# Substitutions in a minibinder against a Promicromonosporaceae ATP-binding protein

The target was an ATP-binding protein from Promicromonosporaceae.

Target sequence: MTAVPDEPLLVLVGGVPGAGKSTLLARVADDHPGARVLDPDPYRRRLAALLPGVPYRFCRPVVHTRHAVTTLGAVLRGPAASPEGVILVHDPATRPGRREALARLARSCGWRPVLVVVDVPRQAALDGQSERGRVVRPRSFARHWERWAAQRSELAAAATRRRPLGSWAEVHVVDRTTALPAVRGLLGRRSGDLRGAAVGPDGGARFVRGQGPGRGHEPVRACSRTASATASATRWSNTPGMM

Starting binder sequence: QDDSLDDLLDDFDEAFDDALDDPWDALARAIDSGNPRSILSAFIDLFRSMISAMLAFLAHAAHNDDDDDDDQ

Computed backbone of the complex, before any changes:
């Protein structure tokens, strides 16, 4: 069955803190500037830069709540409000009931929900937190890890059988090396929606990508645009001072 | 230690998500019902719960800072 190239996707990128979710999402944003990436980490860094004298314990509730509200709003607007029909959401996704409710909501709003969980050894996740400078308290990490460990076999079995799980149309359990190829594969099956962007392998139809919102395009592009915002977020992720 | 307040502030993400379990369940049930008024009410309650949880933890954090002033 050829993929329906215009299937709108909601991709929930899960995994315990430190698994590599933000790194994966930053690389996806580089590869697919039309995809909307919802990750609290760039917002956290922007808020910290705006409020340098404020201890993070006062910023954390704002960052977490904003991410939850933004995610809910993006899902509710549905694919018709998204020019590329793709959103990717950063969420540890270790609460199975909450995860299933989100998938059901996404389907009701016209999305095809796909779960991608980045699975790493416990120590690798702990090392990843230190490398990024975002260290979750040991008790909070342990709760995430315990919930993940309790589900690990079931999620891996669903991914191996390549079958839906509850309301999730696809489940992928990946590691840090297979994560980006897996997401590229998902988005490549939708390449019909990106045909204009891929017409000239090295030149032809670039403006199509840049003008998706076309007349909507804008100069706006202006502002542009979602693509522009995605690129900006990507640069933050690639800044040498960032961990 | 029973004073888990400091732990709660350090674990805000977990406490926030715990507070939202019931509103999310109510939304899922409202979607199953197909009743537009129930669905709208459940969305409003979910948004309100998100904001209320955030404000409660911020107020709690501010109150604990004020406790140090009693020792002047």
């Amino acid at each position: 069955m050829t993929a329906v190239p215009d299937e709108p996707l909601l991709v929930l990128v899960g995994g315990v803190p430190g698994a590599g979710k933000s790194t994966l999402l930053a690389r996806v944003a580089d590869d697919h500037p039309g995809a909307r990436v919802l990750d609290p980490d760039p917002y956290r860094r922007r808020l910290a830069a705006l409020l340098p004298g404020v201890p993070y314990r006062f910023c954390r509730p704002v960052v977490h709540t904003r991410h939850a509200v933004t995610t809910l709003g993006a899902v509710l607007r549905g694919p018709a409000a998204s020019p590329e029909g793709v959103i990717l959401v950063h969420d540890p996704a270790t609460r199975p009931g909450r995860r299933e409710a989100l998938a059901r909501l996404a389907r009701s709003c016209g999305w095809r929900p796909v779960l991608v969980v980045v699975d790493v050894p416990r120590q690798a996740a702990l090392d990843g937190q230190s490398e990024r400078g975002r260290v979750v308290r040991p008790r909070s990490f342990a709760r995430h890890w315990e919930r993940w460990a309790a589900q690990r076999s079931e999620l891996a079995a669903a991914a191996t059988r390549r079958r839906p799980l509850g309301s999730w149309a696809e489940v992928h359990v990946v590691d840090r090396t297979t994560a980006l190829p897996a997401v590229r594969g998902l988005l490549g099956r939708r390449s019909g929606d990106l045909r204009g962007a891929a017409v000239g392998p090295d030149g032809g139809a670039r403006f199509v990508r840049g003008q998706g919102p076309g007349r909507g395009h804008e100069p706006v592009r202006a502002c542009s645009r979602t693509a522009s915002a995605t690129a900006s977020a990507t640069r933050w992720s690639n800044t040498p001072g960032m961990m | 230690q029973d004073d888990s307040l400091d732990d709660l502030l350090d674990d805000f993400d977990e406490a926030f998500d715990d507070a939202l379990d019931d509103p999310w369940d109510a939304l899922a049930r409202a979607i199953d019902s197909g009743n537009p008024r129930s669905i709208l009410s459940a969305f409003i309650d979910l948004f309100r719960s998100m904001i209320s949880a955030m404000l409660a933890f911020l107020a709690h954090a501010a109150h604990n800072d004020d406790d140090d002033d009693d020792d002047q």

All structures and effects described here were computed predictions, and none was confirmed by experiment.

## E14→H + D18→R

When E14→H + D18→R was made in the starting binder, predicted binding went down. Both acidic residues, on binder helix 1, had formed salt bridges with target R95, and E14 also paired with target R147. The variant could not be placed reliably, plausibly because it gave up negative charge beside these arginines and added a positive one. The starting design remained the baseline.

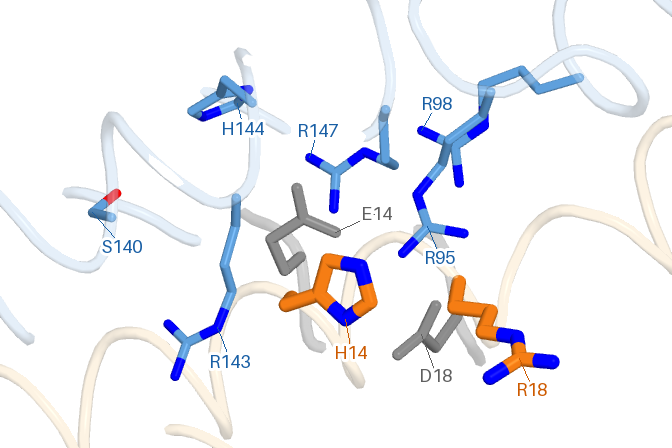
E14→H + D18→R near target R95, R143 and R147, with old side chains gray, new ones orange and target residues blue. Here and below, any dashes link polar atoms that lie close in one sampled model; the text follows the consensus of the predictions, so the two can differ.

## F43→W

The F43→W variant was predicted to be strongly detrimental and was dropped. F43, on binder helix 2, had rested against target L72, L76 and L105. Tryptophan yielded no dependable binding mode, suggesting that its larger ring fitted this leucine patch poorly.

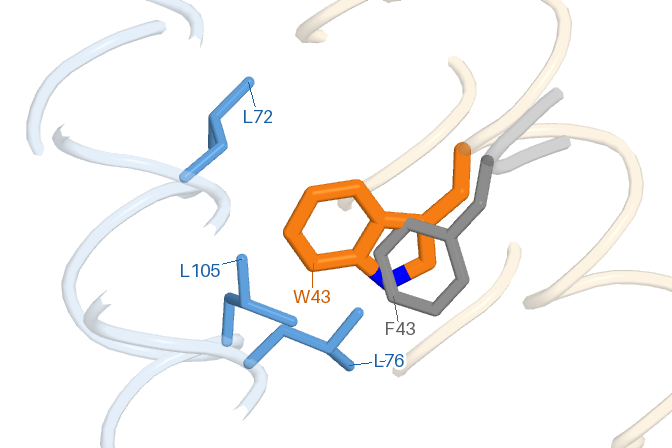
F43→W beside target L72, L76 and L105.

## L9→D + A28→G

Once the binder carried L9→D + A28→G, its expected affinity rose. On helix 1, L9 had only grazed target R60, whereas aspartate formed a salt bridge with it and a hydrogen bond to target H64. Binder position 28 exchanged packing against target A101 for a backbone hydrogen bond to target R104.

Better charge pairing and a closer approach at glycine may both have helped, but the binder also shifted, and neither substitution was tested alone. This variant became the baseline.

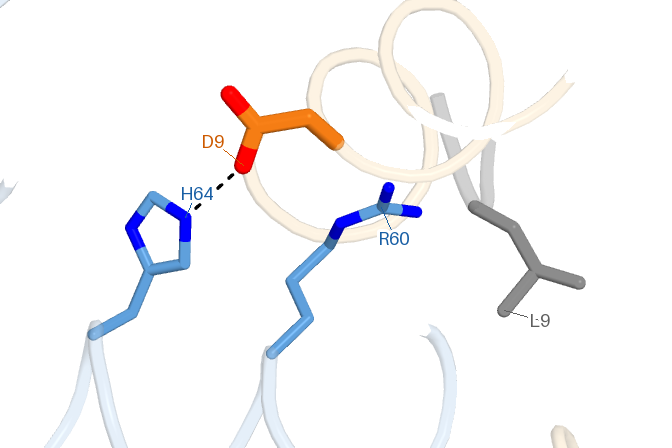
L9→D near target R60 and H64, with the old binder overlaid on the new pose.

## S4→W + E14→Y + L46→Y + A62→W

With S4→W + E14→Y + L46→Y + A62→W, modelled binding came out far weaker than for the baseline, which was kept. Binder loop residue S4 had lacked a stable partner, while E14 paired with target R95 and R147. On helix 2, L46 had brushed target L72, and A62 lay against target F58. No credible complex emerged, so lost charge and added aromatic bulk could not be separated as causes.

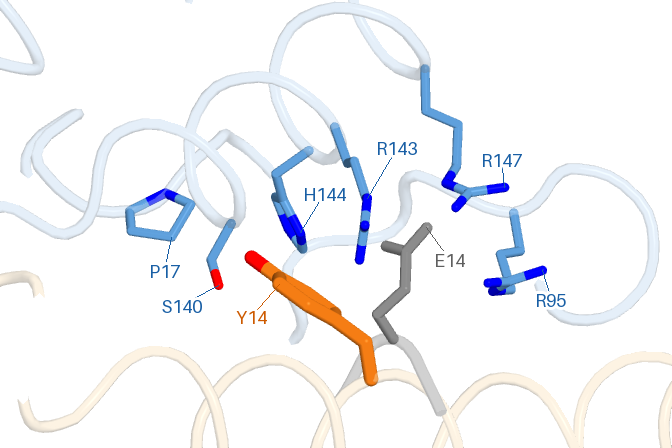
E14→Y near target R95, R143 and R147, with the variant overlaid on the earlier pose.

## D18→G

Making D18→G left predicted binding about where it was. The helix 1 salt bridge to target R95 dwindled to a faint contact, and the binder moved so that its D9 replaced D7 in pairing with target R137. Other binder acids near R95 may have made D18 dispensable. The substitution was not retained.

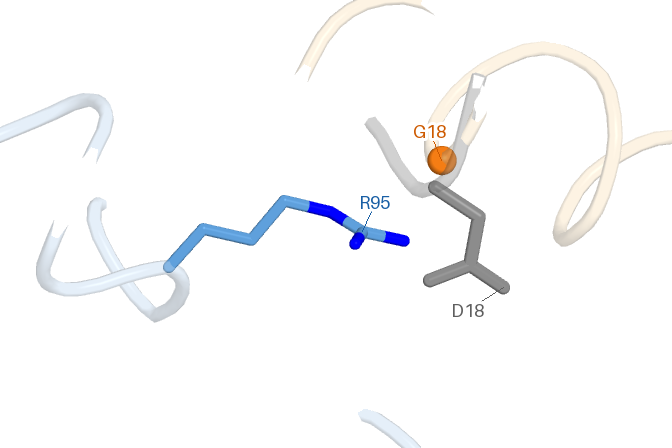
D18→G beside target R95.

## L46→K + N64→D

For L46→K + N64→D, the computed verdict was severely detrimental, and the baseline stood. These helix 2 residues had made only marginal contact, L46 with target L72 and N64 with target R57. The variant had no reliable placement. A lysine charge near the leucine patch may have been costly, although its effect was not isolated.

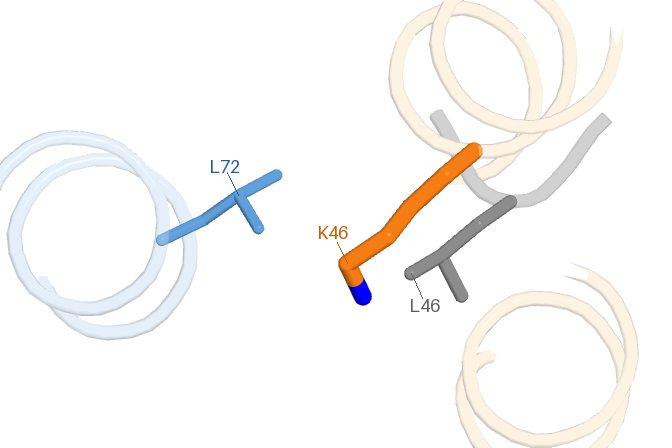
L46→K beside target L72.

## W24→L

When the binder carried W24→L, its predicted affinity fell. The helix 1 tryptophan had spanned target L72, R98 and A101, but leucine reached only A101, and the binder repositioned. A broad ring probably covered the nonpolar residues and the arginine side chain in a way that leucine could not. W24 was kept.

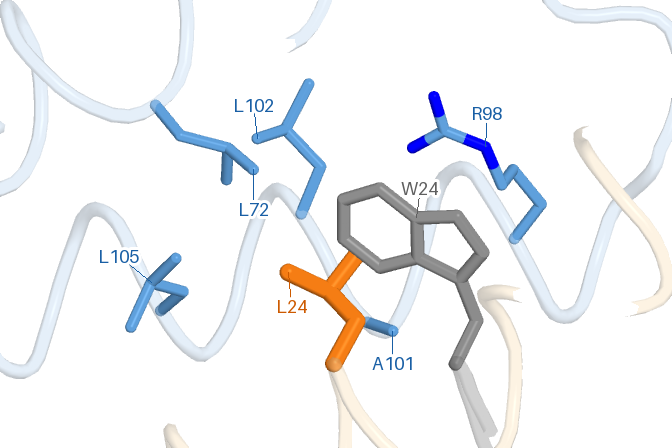
W24→L among target L72, R98, A101 and L105.

## D3→V + D7→E + E14→Y + W24→I

With D3→V + D7→E + E14→Y + W24→I, computed binding was much weaker than for the baseline, and the set was discarded. Binder loop residue D3 had skimmed target V135. On helix 1, D7 had paired with target R137, E14 with target R95 and R147, and W24 had covered the surface around target A101. The complex could not be modelled with confidence. Losing the tryptophan plausibly contributed, given the result for W24→L.

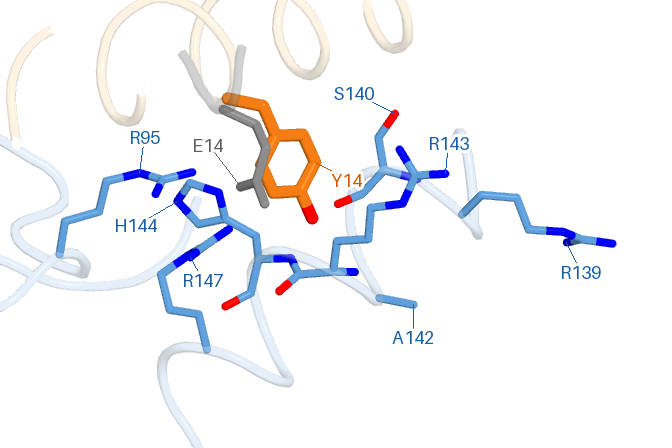
E14→Y near target R95, R143 and R147, with the variant superposed on the earlier pose.

## D32→G

Introducing D32→G raised predicted binding, and the variant became the baseline. The helix 1 aspartate had leaned against target R104, which glycine scarcely reached, and binder D7 lost its packing and backbone hydrogen bond with target R137. These contact changes did not explain the gain.

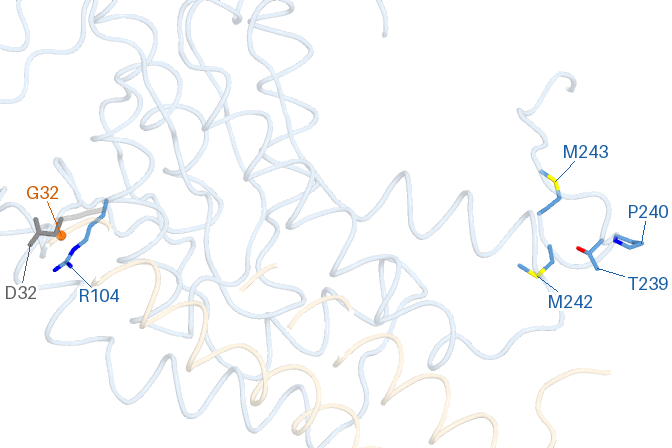
D32→G near target R104, M242 and M243.

## D21→S + L46→I

The D21→S + L46→I variant was predicted to be highly detrimental and was set aside. On helix 1, D21 had formed salt bridges with target R95 and R98, whereas serine held no lasting contact. Isoleucine at binder position 46 touched target L72 as lightly as leucine had. The lost charge pairing was therefore the likelier cause, although a β-branched residue could also have disturbed helix 2.

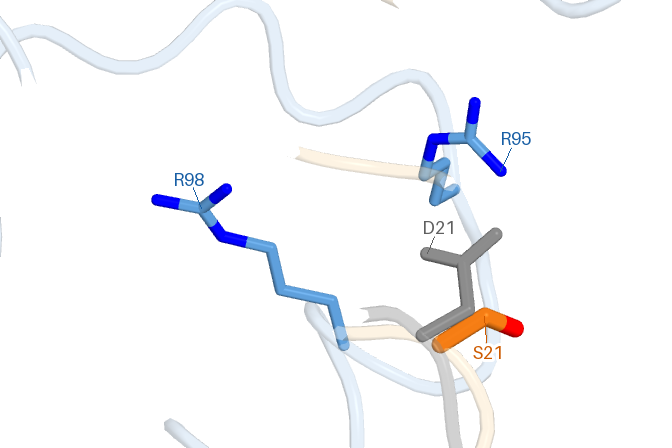
D21→S beside target R95 and R98.

## E14→D + F16→L + L20→F + D21→K

Once the binder carried E14→D + F16→L + L20→F + D21→K, its expected affinity fell sharply, leaving the baseline unchanged. Along helix 1, E14 had paired with target R95 and R147, F16 had rested on target H64, and L20 had grazed target R98. No trustworthy arrangement was found for the variant. Reversing the charge of D21 beside target R95 and R98 was a plausible but unisolated cause.

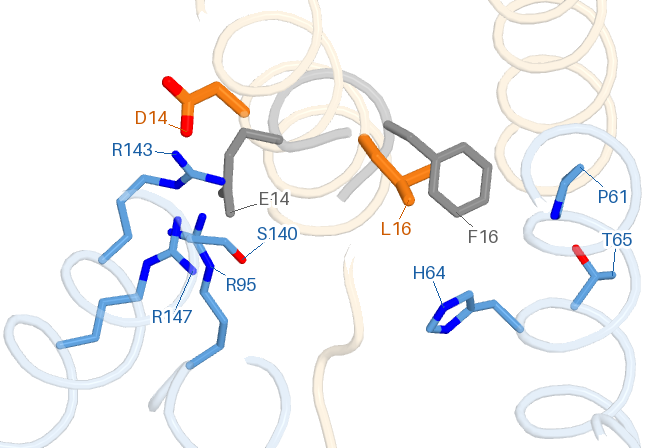
E14→D + F16→L near target H64, R95, R143 and R147.

## L5→Y + D13→A + E14→D + L58→Y

With L5→Y + D13→A + E14→D + L58→Y, predicted binding came out stronger than for the baseline, and all four substitutions were carried forward. On helix 2, L58 had contacted target F58 and P61. Tyrosine lay against target F58 and V62 and added a hydrogen bond to the F58 backbone. On helix 1, the shorter acid at position 14 switched from target R95 and R147 to R143, while A13 gave up a salt bridge to target R60. Binder loop position 5 had no persistent partner before or after.

The binder also shifted, bringing its F43 against target L72 and its F57 against target F58. The combination of aromatic packing and hydrogen bonding at Y58 offered a reasonable explanation, but no single substitution could be credited.

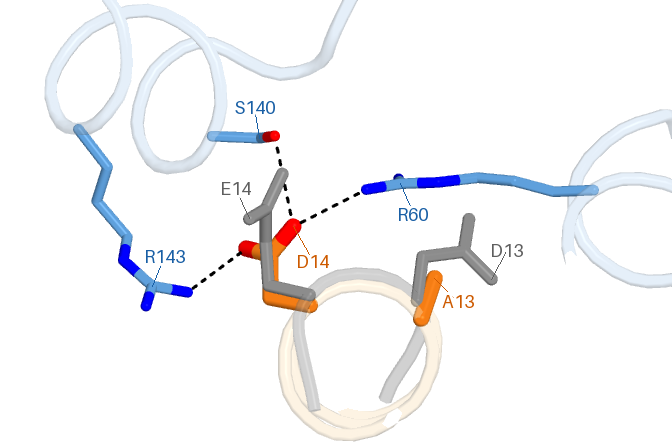
D13→A + E14→D near target R60, S140 and R143, with the old binder overlaid on the new pose.

## D7→Y + F43→Q

Making D7→Y + F43→Q lowered modelled binding, so neither was kept. Binder position 7, on helix 1, had no stable target contact with either side chain. F43 had covered target L72, L76 and L105, whereas glutamine reached only L76 in a shifted complex. A polar amide probably substituted poorly for the ring on this hydrophobic surface.

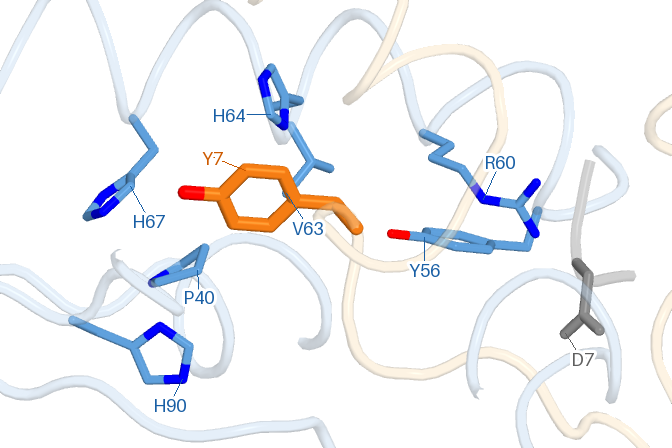
D7→Y with target Y56, R60 and H64, the old binder superposed on the new pose.

## I31→V

For I31→V, the computed effect was inconsequential, and the baseline kept isoleucine. Although the binder moved, valine preserved the helix 1 packing against target R104 and L105, suggesting that a slightly smaller branched hydrophobe sufficed.

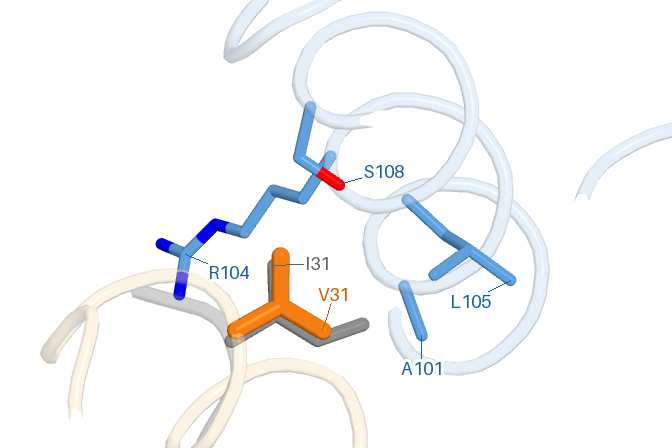
I31→V among target A101, R104, L105 and S108.

## D9→Q + D25→H

When the binder carried D9→Q + D25→H, its predicted affinity declined, and the pair was rejected. Both helix 1 positions turned glancing contacts into packing, Q9 with target R57 and H25 with target G97. However, the binder shifted, its D21 lost the salt bridges to target R95 and R98, and its D17 lost a backbone hydrogen bond to R98. Those losses probably outweighed the new packing.

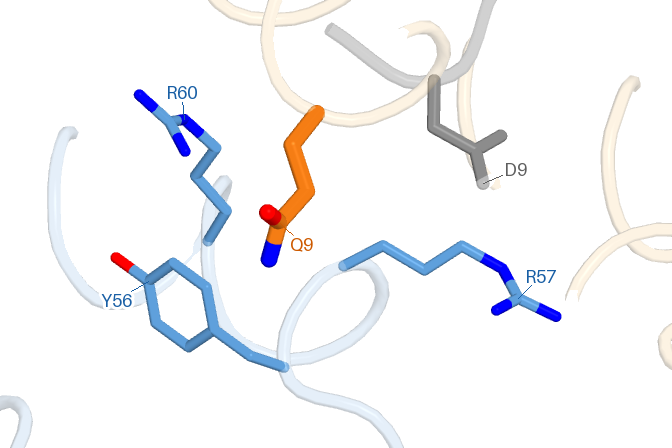
D9→Q near target Y56, R57 and R60, with the old binder overlaid on the new pose.

## Y5→K + L20→F

With Y5→K + L20→F, modelled binding came out far weaker than for the baseline, which stayed in place. The loop lysine brushed target R57, where tyrosine had made no lasting contact, and helix 1 position 20 still only grazed target R98. The binder moved, and its F57 came away from target F58. Charge repulsion may have contributed, but these modest changes did not account for so large a drop.

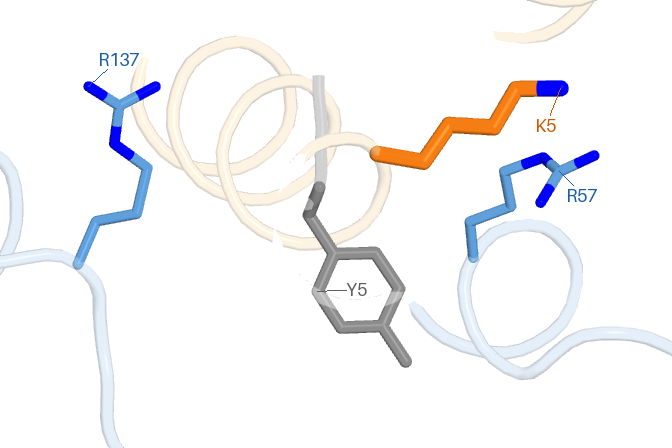
Y5→K with target R57 and R137.

## D9→E + I31→D

Introducing D9→E + I31→D sent predicted binding steeply down, and neither was adopted. On helix 1, D9 had only skimmed target R57, while I31 had nestled against target R104 and L105. The variant had no dependable binding mode. Since D9→E conserved charge, placing a carboxylate against L105 was the more probable cause.

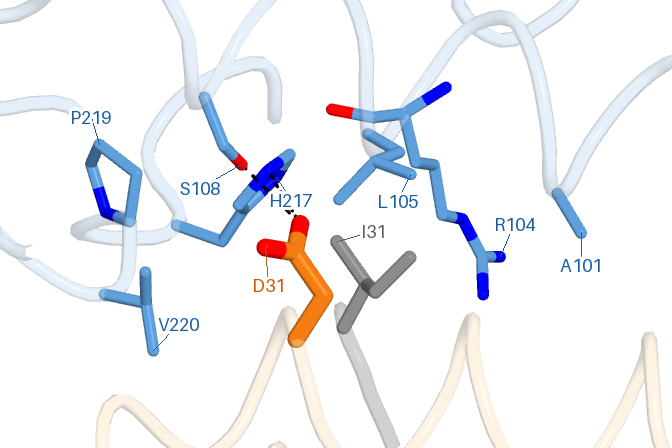
I31→D among target A101, R104, L105 and S108.

## The final design and what the target favored

The best design carried L5→Y + L9→D + D13→A + E14→D + A28→G + D32→G + L58→Y. It was predicted to bind far better than the starting binder, with a confidently modelled interface.

Final binder sequence: QDDSYDDLDDDFADAFDDALDDPWDALGRAIGSGNPRSILSAFIDLFRSMISAMLAFYAHAAHNDDDDDDDQ

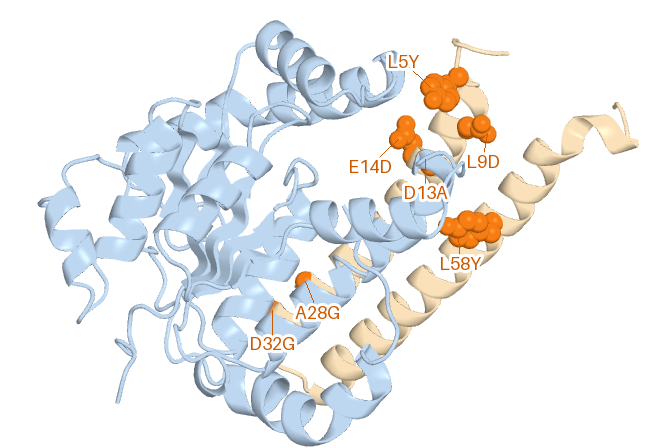
The final complex, with the target pale blue, the binder pale orange and side chains that differ from the start as orange spheres.

The predictions favored acidic residues on helix 1 facing the target's arginines. Binder D21 paired with target R95 and R98, and both variants that replaced it fared much worse, though each carried other substitutions. Binder D11, D14 and D18 paired with target R139, R143 and R95, respectively. Not every acid was needed: glycine was neutral at position 18 and beneficial at 32. Glycine at 28, introduced alongside D9, made a backbone hydrogen bond to target R104.

The predictions also favored well-sized hydrophobes over target L72, L76, A101 and L105: tryptophan at binder position 24, phenylalanine at 43, and isoleucine or valine at 31. Further along helix 2, binder M50, M54, F57, Y58 and A61 supplied nonpolar and aromatic packing around target F58, P61, V62 and T65, with Y58 also hydrogen bonding to the target backbone.

The clearest substitutions to avoid were W24→L and F43→W. Less directly, combined variants argued against positive charge near target R95 and R98, and against polar or charged side chains at binder positions 31, 43 and 46.